# An antibody Fv against 8-oxo-dGTP diphosphatase

The Fv covers a largely hydrophobic surface of 8-oxo-dGTP diphosphatase from Bacteroidota, formed by several strands, their adjoining loops and the C-terminal helix and tail.

Target sequence: MINVVCAIIVIDNKILVTQRSGNMQMPFKWEFPGGKLEANESEIDCVKREIKEEINIEIEIIQKLTNSVHSYPTFTINLIPFLAYYVSGNIQLLEHLRHRFLKIDELSQLDWADADISIVRQIQALTI

Starting design: VH: EVQLVQSGAEVKKPGESLKISCKGSGYTFTGYDIGWVRQMPGKGLEWMGIISPLFDLIRYSPSFQGQVTISADKSITTAYLQWSSLKASDTAMYYCARFPVFLINMGKLLWGQGTLVTVSS VL: DIVMTQTPLSSPVTLGQPASISCRSSQSLLNEGGDTLLSWLQQRPGQPPRLLIYEASNRASGVPDRFSGSGAGTDFTLKISRVEAEDVGVYYCMQTLQRPLTFGGGTKVEIK

Co-folded model of the target and the binder:
């Protein structure tokens, strides 16, 4: 099982979402940005570090949401989601192809990575 | 100290308007939702609706949709409940409560002290 | 809407004796993450509600250990192991699985 953190980052009442590059596994799928948890790293430190490295912004964690455990043919991912808000910085995509800002009810229009689908459903079902 | 402080008791006549407030302090206001709960004299608790300042979203209970307006002002960390035209049946205690966003980790649920609204001719 | 049914409506208890309050939901309160979204509230006379128990069995901060919650699915119980004078009031269960949020009708605990 691979532990991966991700951030649901809220900027001006919309969620920042990112598209995977053609060089990644699951190319061109949309995801909440994040990365693998390292052995000597807290989940919160990891998500802040990954967002800084990949997108060049600072975030503040509001709360942890429910994990998404998803089995691909050769491995299982434990996706650990954090709700966060934007603090500072200029968005610069250092790994991802594109980004968008979407309202919660717009999230279903994207072609999500499989592991992220349950987080999208969770957000939409729990909101309102 | 984390707290919700509501505006004081109100005595009104039918047909008058009213706006009551719930000021949050000691925490990041946009990191939580604020819900409103009615308790009619001698009765139980009724959820009226909730506002999420983070997403700028408002949801009403079907029983209260169109009967009240819920709003918030993030700059002064205050949520509001208002009526355009009060009825005698609006006589009740009104509580605000701080809910976690998405209703996960309910251990942070916190209640205001209540605002008594009395509507009589 | 999820209907929450509490029993008994009134629970007169001798000081120092246990009290037990039941709450039944019209459908399971288990979410996809494995959390049971049932809370217990205490309302002392003339006071606002106070969180006692969340997620069926977790005591809120500052709640004495004589209060305990149990149950899963649709059947839940709040127990007070030794009722004290300060425990007089009305107790409510509340579900937060779906909107509208709904409460049980309340159970009045009083000293006889």

All structures and changes in binding described here come from computation, and none has been checked by experiment. Binder residues carry H: or L: for the heavy or light chain and are numbered sequentially along each, while target residues have no prefix. Each mutant is made from and compared with the reference, the best design up to that point.

## CDR-H2 and CDR-H3 on the strands

The first mutant combines L to N at position H:54, P to H at position H:100 and F to L at position H:102, and is a far poorer predicted binder. In the reference, H:L54 lies against V10, I62 and L83 and makes a backbone hydrogen bond to N13. H:P100 grazes Q63, and H:F102 sits among L65, L83, I123, L126 and T127. The mutant cannot be placed reliably on the target. Lost hydrophobic packing is a plausible cause, but the substitutions cannot be judged separately.

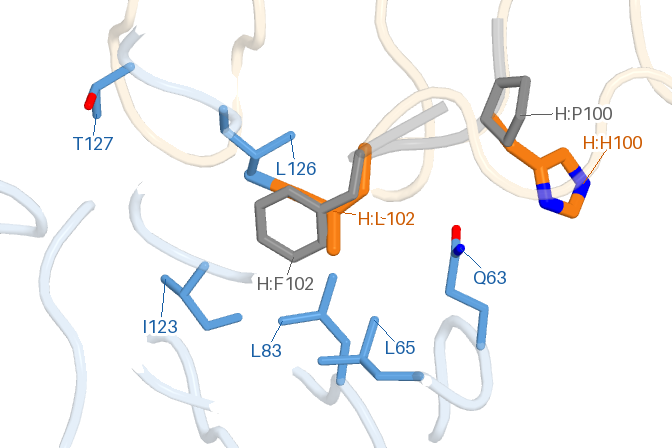
F to L at H:102 and P to H at H:100 near Q63, L65, L83 and L126, with old side chains gray, new ones orange and target residues blue. These views use one predicted model apiece and draw its polar contacts as dashes; the text counts only contacts that most of the models share.

With P to L at position H:53, predicted binding is about unchanged. The backbone hydrogen bond from this CDR-H2 position to N13 gives way to a glancing contact, suggesting that the bond contributes little. Proline stays.

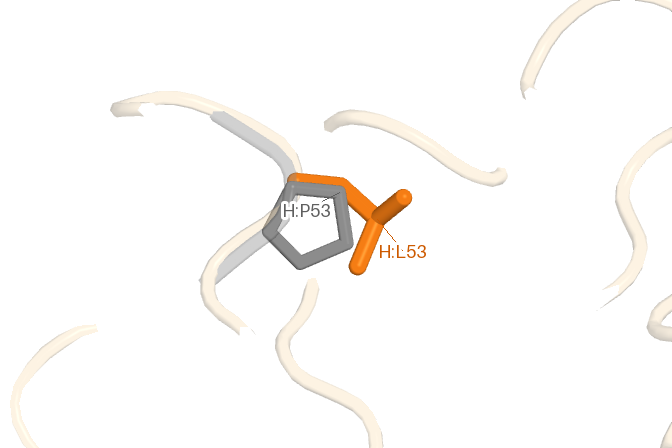
P to L at H:53, with no target residue near enough to draw.

A mutant with L to V at position H:54, F to V at position H:55 and F to V at position H:102 comes out far behind in the prediction. In the reference, H:F55 covers V10, I15 and I104, beside the patch under H:L54. No dependable model of the new complex emerges. Valine is hydrophobic but short and branched near the backbone, so size or shape probably matters at one or more of these sites.

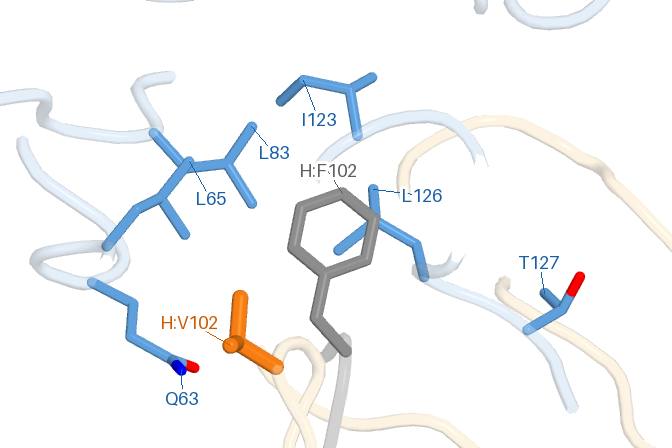
F to V at H:102, shown with L65, L83, I123, L126 and T127.

Pairing L to V at position H:54 with D to R at position H:56 makes the modelled interaction much weaker. H:V54 still reaches V10 but loses I62, L83 and the hydrogen bond to N13, and the bond from H:P53 also disappears. H:R56 rests on N13 as the aspartate does. The contacts point to the shorter side chain at H:54, although the charge reversal may contribute.

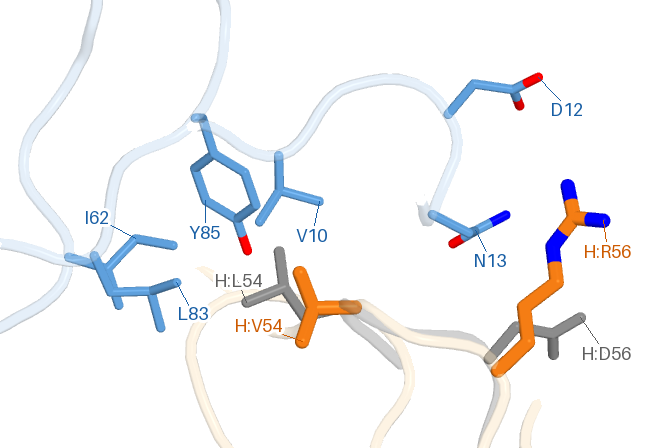
L to V at H:54 and D to R at H:56, shown with V10, D12, N13, I62 and L83.

## The light chain at the C-terminal helix

G to H at position L:33 finishes roughly level with the reference in the prediction. The CDR-L1 glycine only brushes T66, whereas histidine lies against T66 and Q122. The added contact brings no clear benefit, and the starting design remains the reference.

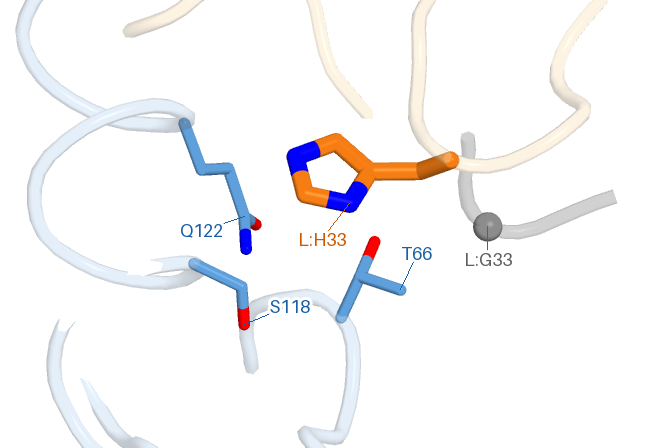
G to H at L:33 beside T66, S118 and Q122.

The mutant with G to T at position L:33 and R to Y at position L:99 is predicted to bind more tightly and becomes the reference. L:T33 meets T66 and Q122, polar neighbours that plausibly suit a small hydroxyl-bearing residue. In CDR-L3, L:R99 contacts I128 and hydrogen-bonds to the backbone of L126 and I128, while tyrosine instead leans on L126. H:L103 takes over contact with L126 from H:F102, and H:P53 loses its bond to N13. The gain cannot be assigned to either substitution alone.

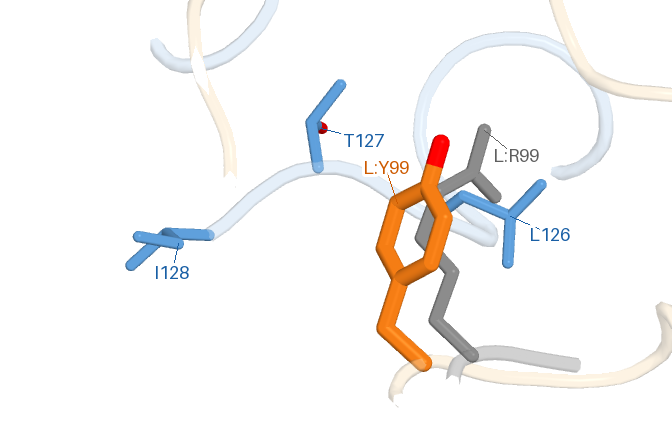
R to Y at L:99 beside L126, T127 and I128.

## The hydrophobic patch and CDR-L3

Combining G to V at position H:31, F to Q at position H:55 and L to I at position L:97 gives a much poorer predicted binder. H:G31 and L:L97 only skim I62 and L126, respectively, whereas H:F55 is well packed. Polar glutamine may be a poor match for V10, I15 and I104, but the mutant's placement is too uncertain to confirm this.

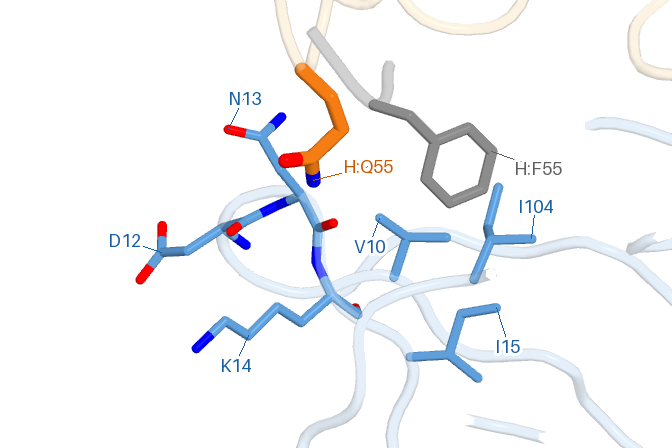
F to Q at H:55, with the mutant overlaid on the reference pose, near V10, N13, I15 and I104.

After T to R at position L:96, the Fv is predicted to bind far more weakly. The threonine has no consistent target contact, and arginine scarcely reaches L126. However, the reference's hydrogen bond from H:R59 to the L126 backbone is lost, suggesting that the long, charged side chain disturbs neighbouring loops.

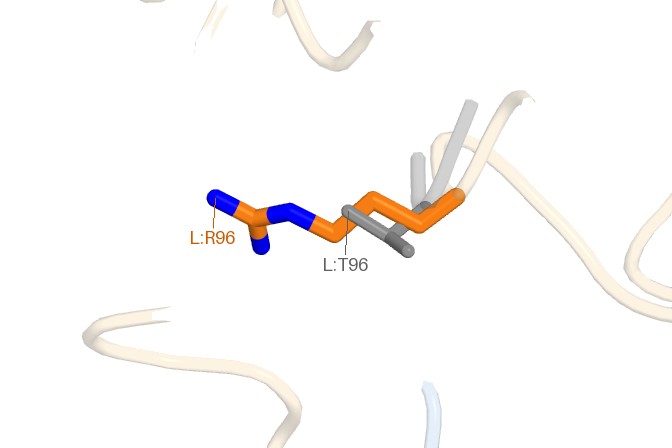
T to R at L:96, with no target residue within drawing range.

L to M at position H:54 together with V to Y at position H:101 falls far behind in the prediction. In the reference, both residues touch L83, and the H:V101 backbone hydrogen-bonds to Q63. The mutant has no reliable bound arrangement. Tyrosine may crowd this shared site, or flexible methionine may fit it less well than leucine.

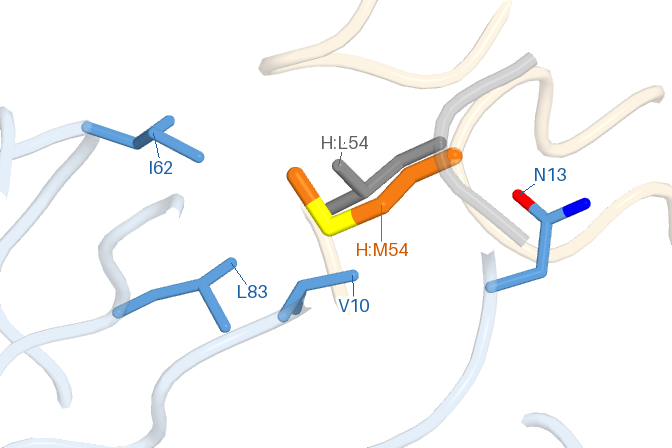
L to M at H:54 among V10, N13, I62 and L83.

## CDR-L1 and CDR-H3 around Q122

T to I at position L:33 greatly weakens the modelled interaction. Isoleucine keeps the contacts with T66 and Q122, but the bond from H:R59 to L126 is again lost. The local contacts do not explain so large an effect. Since glycine and histidine perform alike in the earlier background, a bulky, wholly nonpolar group may be what this polar site disfavors.

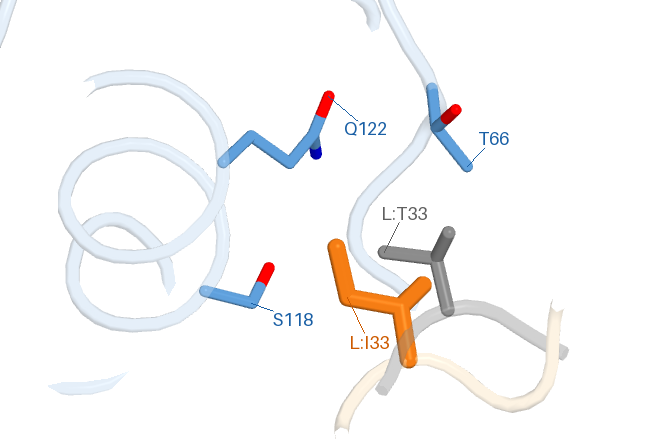
T to I at L:33 beside T66, S118 and Q122.

I to L at position H:104 leaves predicted binding essentially the same. Isoleucine rests on L65 and Q122, while leucine only grazes these and Q63, and H:P53 regains its bond to N13. The position appears to accept either isomer, and isoleucine is retained.

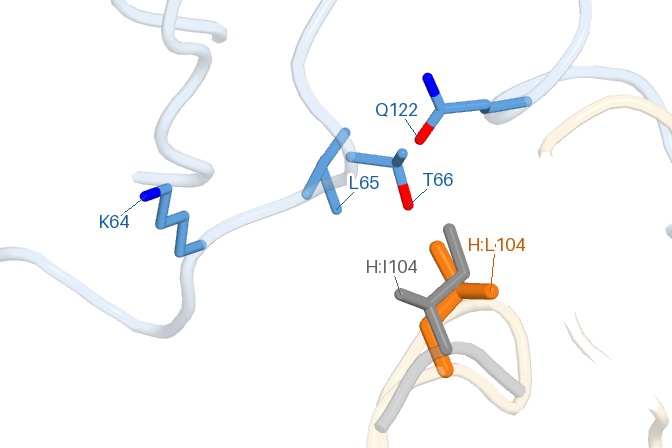
I to L at H:104 near K64, L65, T66 and Q122.

The mutant carrying I to V at position H:104, N to P at position H:105 and T to I at position L:33 is a far poorer predicted binder. H:V104 trades packing against L65 and Q122 for a backbone hydrogen bond to Q63. H:P105, like asparagine, brushes Q63 and K64. L:I33 adds contact with S118, and H:R59 loses its bond to L126. Because L:I33 is very costly alone, the result says little about the CDR-H3 substitutions.

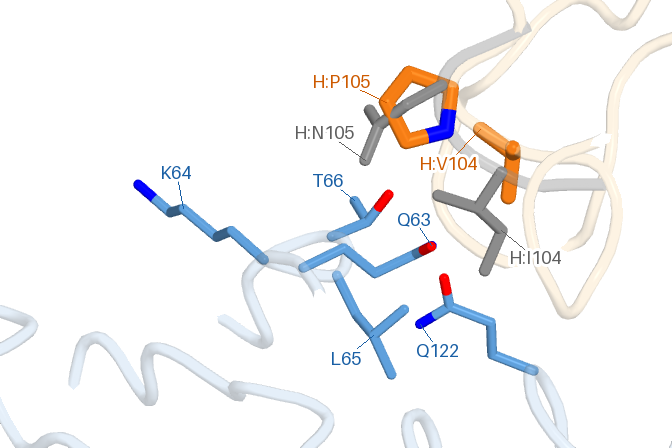
I to V at H:104 and N to P at H:105 near Q63, K64, L65 and Q122.

## CDR-H1 and the loops around the tail

G to F at position H:31 comes out ahead in the prediction and is carried forward. Glycine hardly reaches I62, but the phenyl ring spreads across E60, I62 and Y85. H:L54 also gains Y85, and the bond from H:P53 to N13 returns. The ring probably helps by covering exposed strand surface next to the existing hydrophobic patch.

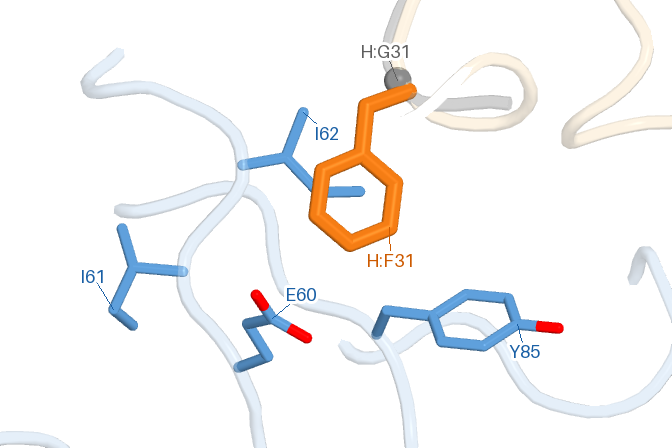
G to F at H:31 beside E60, I61, I62 and Y85.

With D to N at position H:33, F to I at position H:102 and Y to K at position L:99, the modelled interaction gets stronger, and all three are kept. H:D33 has no stable contact, while asparagine lightly touches I128. H:F102, which in this reference lies on L83, I104 and I123, gives way to an isoleucine against Q63, L65 and L126, with a backbone hydrogen bond to Q63. L:K99 exchanges tyrosine's contact with L126 for one with I128 and hydrogen-bonds to the backbone of A125 and T127.

Nearby, H:I50 and H:S52 close on I128, and H:L103 forms a main-chain hydrogen bond with L126. The bonds from H:P53 to N13 and from H:N105 to K64 are lost. Closer engagement of the tail may explain the gain, though no substitution is tested alone.

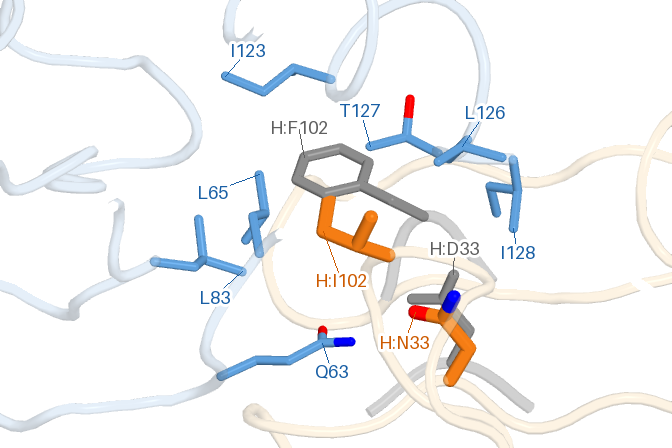
F to I at H:102 and D to N at H:33, shown with Q63, L65, L83, L126 and I128.

## The whole interface

The best design carries H:F31, H:N33, H:I102, L:T33 and L:K99, and is predicted to bind far more tightly than the starting design, with a confidently modelled interface.

Final design: VH: EVQLVQSGAEVKKPGESLKISCKGSGYTFTFYNIGWVRQMPGKGLEWMGIISPLFDLIRYSPSFQGQVTISADKSITTAYLQWSSLKASDTAMYYCARFPVILINMGKLLWGQGTLVTVSS VL: DIVMTQTPLSSPVTLGQPASISCRSSQSLLNETGDTLLSWLQQRPGQPPRLLIYEASNRASGVPDRFSGSGAGTDFTLKISRVEAEDVGVYYCMQTLQKPLTFGGGTKVEIK

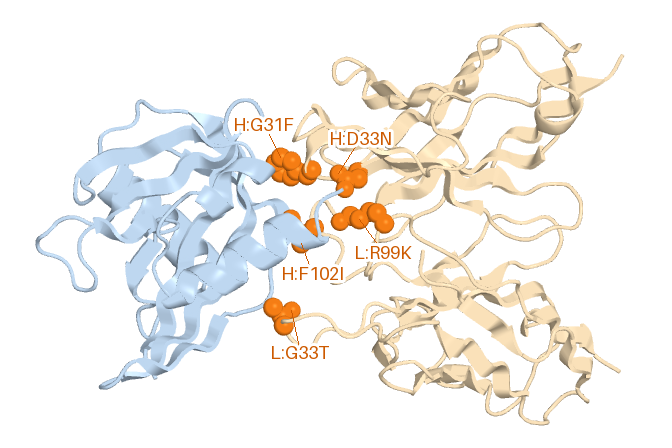
The final complex, with the target pale blue, the binder pale orange and side chains that differ from the start as orange spheres.

The predictions favor broad hydrophobic cover of the strands: an aromatic ring at H:31 over I62 and Y85, leucine at H:54 and phenylalanine at H:55 around V10, and aliphatic residues at H:101 to H:104 against L83, L65 and L126, supported by backbone hydrogen bonds to Q63. H:102 need not be aromatic. On the light chain, they favor a small polar residue at L:33, facing T66 and Q122. Lysine at L:99 suits the exposed backbone of the tail, although tyrosine also appears in an improved mutant.

The clearest things to avoid are isoleucine at L:33 and arginine at L:96, each of which sharply weakens predicted binding by itself. The predictions also disfavor shorter or polar residues at H:54 and H:55, and methionine at H:54 paired with tyrosine at H:101, though that evidence comes only from combined substitutions.